# Side-chain swaps in a minibinder against pyridoxal phosphate homeostasis protein

The target is pyridoxal phosphate homeostasis protein from Erysipelotrichaceae.

Target sequence: MNHELIESLKTLKDVQVVAVSKKRTKEQIEEVAKAGLRVFGENRVQEFIDKYDPAYTWHIIGHLQTNKVKYIIGKVDLIESLDSLKLAKEIEKYAARQDLIQDVLVQIKISNDPMKTGLPYEEAEEFLKSLQAYPHIRVRGFMCVATHTDDMNLVAEEFENMHTLYKTMKTIYPTIDTLSMGMSHDYKIAIEHGANMVRIGTAIFE

Starting binder sequence: MEEIIRKLKELDEKLKKAGKRSAMFPADKLLKMQAEALGLSVEETEELFRRYGINPRRQASNAIIRRLEKYKKSQ

Predicted starting complex, target first:
Amino acid sequence: MNHELIESLKTLKDVQVVAVSKKRTKEQIEEVAKAGLRVFGENRVQEFIDKYDPAYTWHIIGHLQTNKVKYIIGKVDLIESLDSLKLAKEIEKYAARQDLIQDVLVQIKISNDPMKTGLPYEEAEEFLKSLQAYPHIRVRGFMCVATHTDDMNLVAEEFENMHTLYKTMKTIYPTIDTLSMGMSHDYKIAIEHGANMVRIGTAIFE
Amino acid sequence: MEEIIRKLKELDEKLKKAGKRSAMFPADKLLKMQAEALGLSVEETEELFRRYGINPRRQASNAIIRRLEKYKKSQ
């Protein structure tokens, strides 16, 4: 566990840290929680279920299959990876059954890598409009994963484009209050460009 | 309990007539609106709901009302 990094992250103003706990044990999660980071992100539903503890705040941050939605509604505080109306419909179905409002972020494919997931940037406004038909979904904003590169000018440009989208949609939808972007190698740049939620994994736990 | 349910129903009906639903509001704003309707502080409202196992940040106004009504019937 990286105590120095955790103490540094705790000093961030108006930025929520999500400790990415994939491949970490319940004991490792507990140690990080004792150190003061109590929001955890998981990529895979089965791994999340095996580690779930209602004492912590939990996000799903990886690709979410529609057939796995039923296992997380009621346990997951934020789904960061919403990228299709098919998934939204499934979320609505199980949230409605449990009489819950499920908070979500819309994942935007900001990278030009054809293998990356997410909603195309130009489709975001229409997608948010379509989501208004779902009374049990509350859209809190956007998530992205920047291009994996040493070209920090490209990464900064991608984050700035996300910030523009965030600000524009916030003028229309009052529930927009979260821009989740930035990981271990680029979170400082992400914050400079308007991130208020960052996702940090190995650097915290090791 | 009857008065709490009545006030929350009045808020819910006002929002419905305006075409508004709980998920259209930030969770903090919805809680403030509920606190105002009840004549309580936000903190008092949270404590009231917690007593009945209600998380107002995760539950729509009509769901809160139904849970309070179920609790009242079980008494």

All structures and binding effects described here are computed predictions, not measurements.

## 1. Arg58Lys

In the starting design, our first baseline, binder loop residue Arg58 forms a salt bridge with target Asp77. It also hydrogen-bonds to target Gln102 and the Val76 backbone, and pairs backbone to backbone with Ile101.

According to the structural model, Arg58Lys leaves binding essentially unaffected. Lysine keeps the salt bridge and backbone pairing but loses the other two bonds, while the backbone of binder Phe25 gains a hydrogen bond to target Arg138. Either positive side chain seems adequate. The baseline stays.

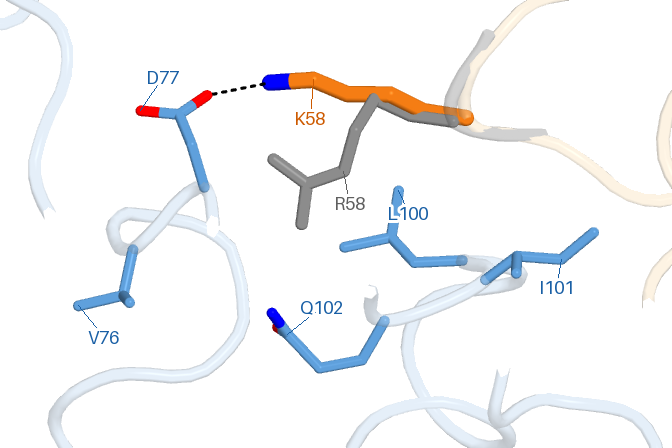
Arg58Lys beside target Val76, Asp77, Ile101 and Gln102, with the old side chain gray, the new one orange and target residues blue. Each close-up shows one of several predicted models, with close polar atoms joined by dashes; the text counts only contacts that most of the models share.

## 2. Arg21Tyr/Arg58His/Ala60Leu

Binder Arg21 hydrogen-bonds to the backbone of target Gln132 and rests against Pro135. Binder Arg58 pairs with target Asp77, and binder Ala60 lies against target Ile101.

Following these swaps, the complex shows severely impaired predicted binding, and the variant is dropped. The binder cannot be placed reliably. Losing two arginines or crowding position 60 could be responsible, but the effects cannot be separated.

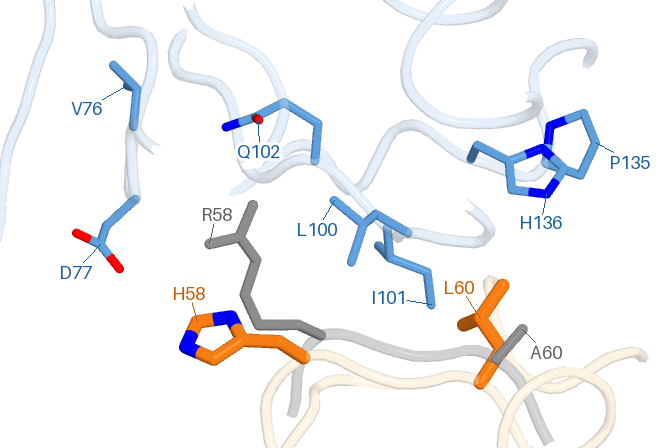
Arg58His and Ala60Leu laid onto the baseline pose, near target Asp77, Ile101 and Pro135.

## 3. Phe25Glu/Arg58Trp/Ala60Val

Binder loop residue Phe25 only grazes target Arg138 and Thr175. Binder Arg58 and Ala60 both engage target Ile101, and Arg58 supplies the salt bridge to Asp77.

Swap in these three and the design ends up a far weaker predicted binder, with no dependable pose. It is discarded. Like the previous variant, it removes the charge at 58 and enlarges residue 60, which is suggestive but isolates neither.

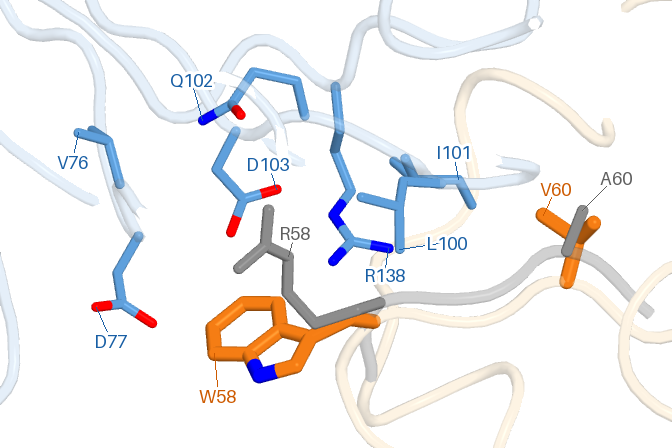
Arg58Trp and Ala60Val laid onto the baseline pose, near target Asp77, Ile101 and Arg138.

## 4. Pro26Lys

Binder Pro26 sits in a loop, nestled against target Pro174 and Thr175.

Compared with the baseline, Pro26Lys is computed to bind worse and is not kept. Lysine still contacts Thr175, but loses Pro174 and comes near target Lys170. Repulsion between like charges and loss of the compact proline ring probably both contribute.

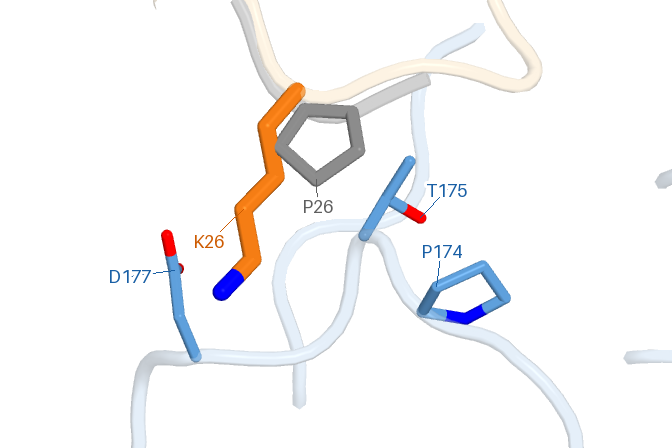
Pro26Lys with target Pro174, Thr175 and Asp177.

## 5. Phe25Leu

Binder Phe25 makes only glancing contact with target Arg138 and Thr175.

Phe25Leu appears inconsequential for predicted binding, so phenylalanine stays. Leucine brushes the same two residues, suggesting that the aromatic ring adds little.

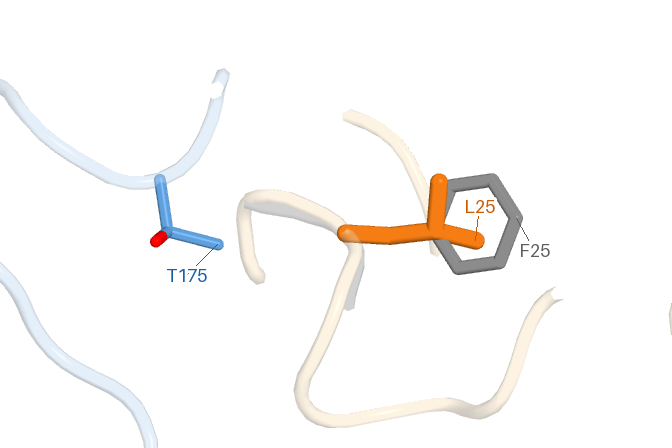
Phe25Leu beside target Thr175.

## 6. Arg58Met

This swap alone replaces binder Arg58, the partner of target Val76, Asp77, Ile101 and Gln102.

In the Arg58Met variant, modelled recognition of the target is poorer than in the baseline, which stands. No trustworthy pose emerges. Methionine is long and flexible like the tolerated lysine, but neutral, so the positive charge facing Asp77 is probably what matters.

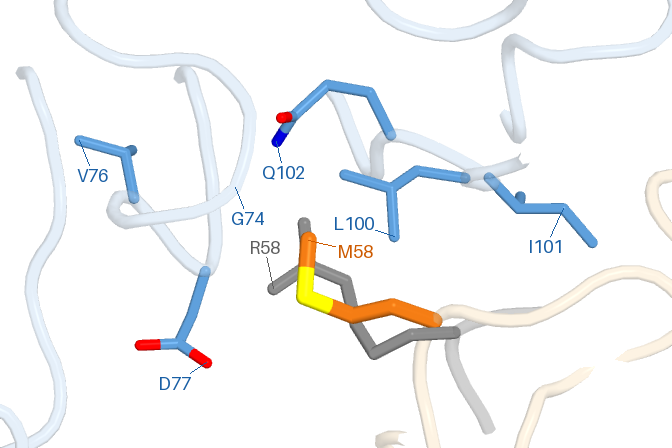
Arg58Met with target Val76, Asp77, Ile101 and Gln102.

## 7. Ala23Met

Binder Ala23 is a small loop residue resting on target Ile101.

According to the structural model, Ala23Met decreases binding, and it is set aside. The binder's placement becomes uncertain, so no new contacts can be assigned. A long nonpolar side chain may fit poorly here.

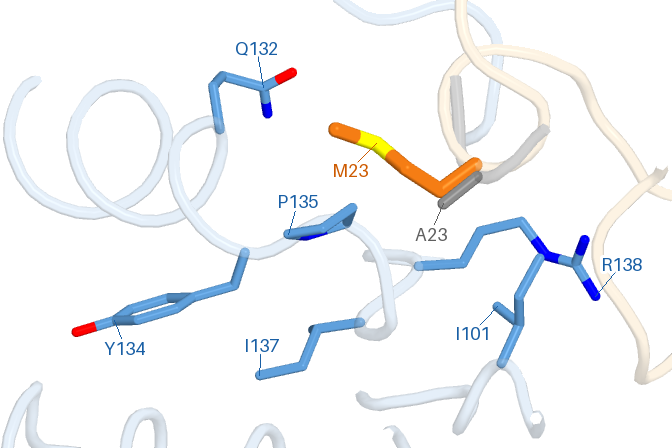
Ala23Met among target Ile101, Tyr134, Pro135, Ile137 and Arg138.

## 8. Leu15Met

Leu15, in the binder's first helix, has no lasting contact with the target.

Following Leu15Met, the complex shows improved predicted binding, and this variant becomes the baseline. Methionine makes no lasting contact either, so the contacts do not explain the gain.

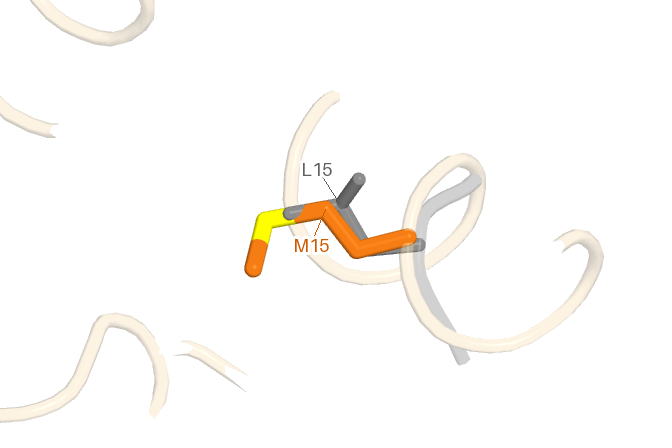
Leu15Met, with no target residue close enough to draw.

## 9. Ala23Asn

In the new baseline, binder Ala23 lies against target Ile101 and Arg138.

Swap in asparagine and the design ends up a stronger predicted binder, so Ala23Asn joins Leu15Met in the baseline. Asn23 contacts target Ile101 and Pro135 and hydrogen-bonds to the backbones of Tyr134 and Ile137. Its short amide probably satisfies backbone groups that the side chains of alanine and methionine cannot.

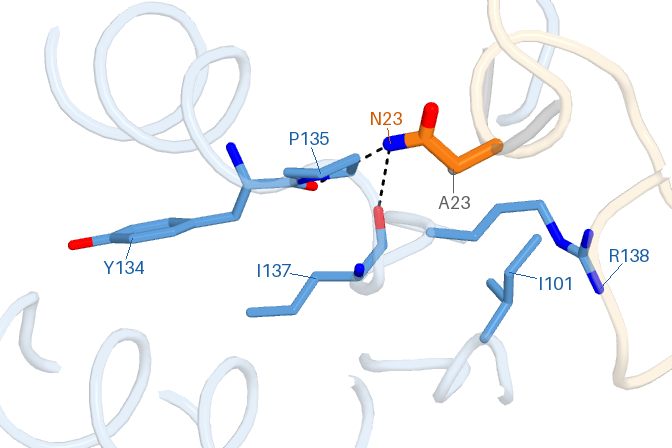
Ala23Asn with target Ile101, Tyr134, Pro135, Ile137 and Arg138.

## 10. Ser22Ala

Binder loop residue Ser22 lightly brushes target Ile101 and Arg138.

Against the baseline, Ser22Ala comes out worse in the prediction, and serine stays. Alanine makes the same faint contacts, which leaves the loss unexplained. The hydroxyl may help shape the loop that presents Asn23.

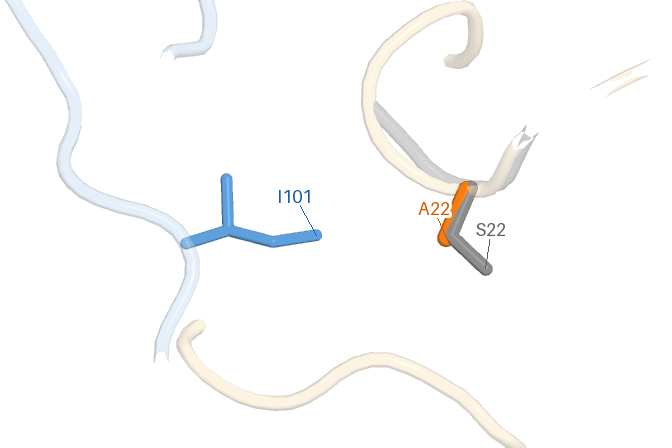
Ser22Ala beside target Ile101.

## 11. Arg58Lys/Gln59Met/Arg67Lys

Binder Arg58 now bonds to target Val76, Asp77 and Ile101. Its neighbor Gln59 skims target Asp99, Leu100 and Ile101, while Arg67, in the binder's fourth helix, just reaches target Gln98.

Arg58Lys/Gln59Met/Arg67Lys appears beneficial to predicted binding, and all three swaps enter the baseline. Lys58 keeps the Asp77 salt bridge and Ile101 backbone pairing but loses Val76. Met59 skims the same residues as glutamine, and Lys67 has no persistent contact. The binder's Phe25 backbone gains a hydrogen bond to target Arg138.

That bond also appears with Arg58Lys alone, which is neutral in the starting design. Neither the bond nor any one swap can therefore take the credit.

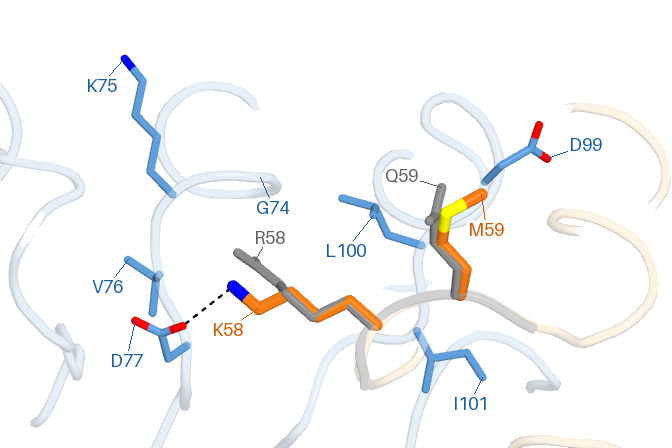
Arg58Lys and Gln59Met with target Val76, Asp77, Asp99, Leu100 and Ile101.

## 12. Lys72Val

Lys72 lies in the binder's fourth helix and has no regular partner on the target.

In the Lys72Val variant, predicted recognition of the target is about equal to that of the baseline, which is retained. Valine finds no partner either, consistent with a position outside the interface.

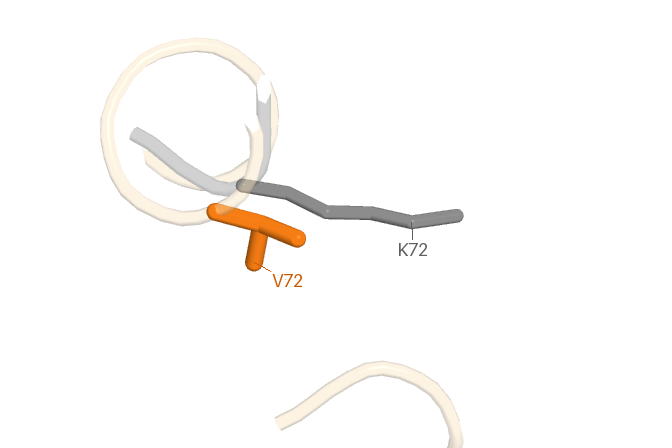
Lys72Val, with no target residue near enough to show.

## 13. Lys73Ala

Binder Lys73, next along that helix, also lacks a stable target contact.

According to the structural model, Lys73Ala leaves binding much as it was, and the baseline is unchanged. Alanine likewise stays free of the target, so this charge seems dispensable.

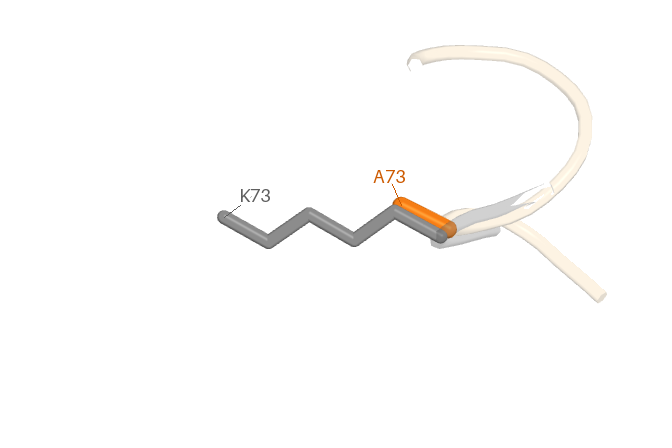
Lys73Ala, with no target residue within drawing range.

## 14. Ser22Ala

This swap recurs on the baseline that now includes Arg58Lys/Gln59Met/Arg67Lys. Binder Ser22 still only grazes target Ile101 and Arg138.

Following Ser22Ala, the modelled complex again shows impaired binding, and serine is retained. Alanine keeps the light contacts, but the bond from the binder's Phe25 backbone to target Arg138 disappears. This fits the idea that serine supports the loop's shape.

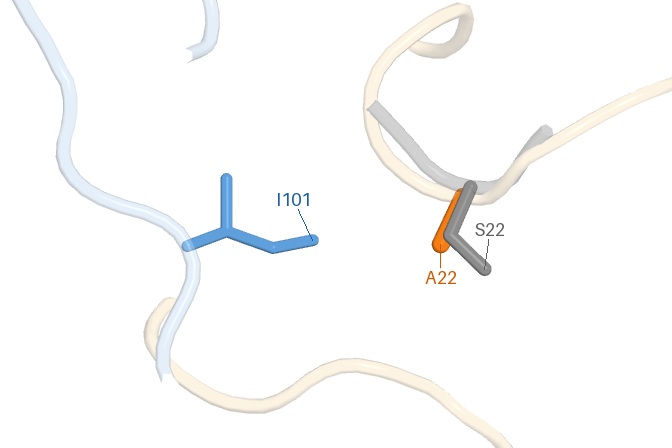
Ser22Ala next to target Ile101.

## 15. Ser22Asp/Asn23Ala/Pro26Ser

These swaps share one binder loop. Ser22 brushes target Ile101 and Arg138, Asn23 bonds to the target backbone at Tyr134 and Ile137, and Pro26 rests on target Pro174 and Thr175.

Swap in all three and the binder is predicted to be far weaker, so the baseline holds. Asp22 settles against Ile101, Ala23 contacts Arg138 without asparagine's hydrogen bonds, and Ser26 scarcely reaches Arg138 and Thr175. Binder Arg57 loses its backbone bond to Arg138, while binder Ala60 gains a backbone pairing with target Asp99. The new contacts apparently cannot offset the losses, though each swap's share is unknown.

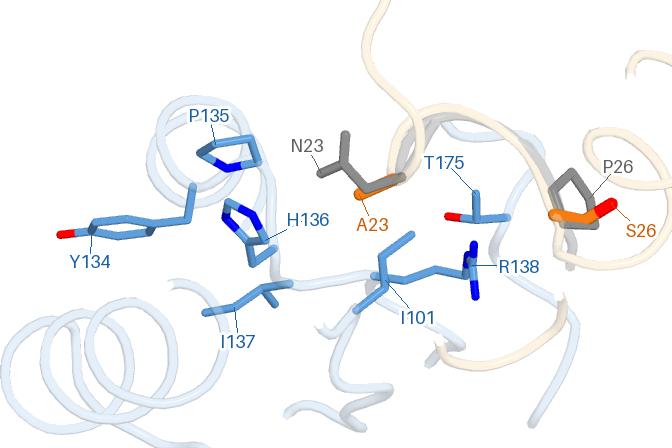
Asn23Ala and Pro26Ser with target Ile101, Tyr134, Ile137, Arg138 and Thr175.

## 16. Asn23Ala

Here only binder Asn23 changes. It touches target Ile101 and Pro135 and bonds to the Tyr134 and Ile137 backbones.

Set against the baseline, Asn23Ala is computed to bind worse, and asparagine stays. Alanine lies against Ile101 and Arg138, with the hydrogen bonds gone. This reversal supports the inference that those bonds underlie asparagine's advantage.

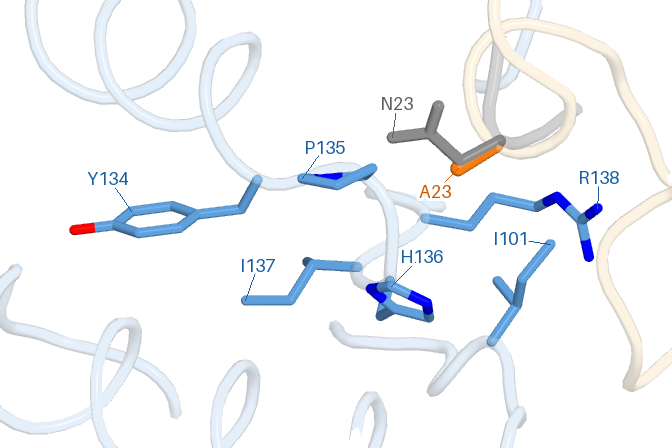
Asn23Ala with target Ile101, Tyr134, Pro135, Ile137 and Arg138.

## The final design and what this target wants

The best design is variant 11, carrying Leu15Met/Ala23Asn/Arg58Lys/Gln59Met/Arg67Lys. Its predicted binding is far better than that of the start, and its interface is modelled with confidence.

Final binder sequence: MEEIIRKLKELDEKMKKAGKRSNMFPADKLLKMQAEALGLSVEETEELFRRYGINPRKMASNAIIRKLEKYKKSQ

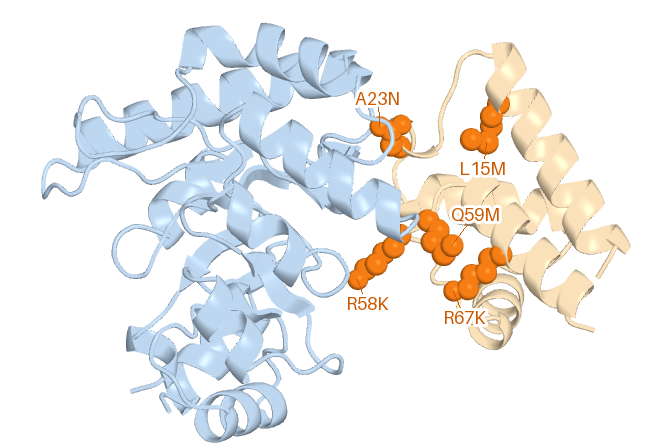
The final complex, with the target pale blue, the binder pale orange and side chains that differ from the start as orange spheres.

The predictions favor two binder loops gripping the surface around target Ile101 and Arg138. In the first, they favor a short amide, Asn23, to bond with the target backbone, along with Ser22 beside it and compact Pro26 against target Pro174 and Thr175. Position 25 bonds through its backbone in the final design, and accepts leucine in the starting one. In the second loop, they favor lysine or arginine at 58, facing target Asp77.

The binder's Arg21, Arg57, Ala60, Ala63 and Arg66 complete the interface, the last two through packing and a salt bridge with target Asp99. None is swapped alone, so their requirements remain open. Met15 is favored for reasons the contacts do not reveal, and Met59 and Lys67 only as part of a group. Positions 72 and 73 tolerate the swaps tried.

The predictions argue against a neutral residue at 58, alanine or methionine at 23, alanine at 22, and lysine at 26, where it approaches the like charge of target Lys170.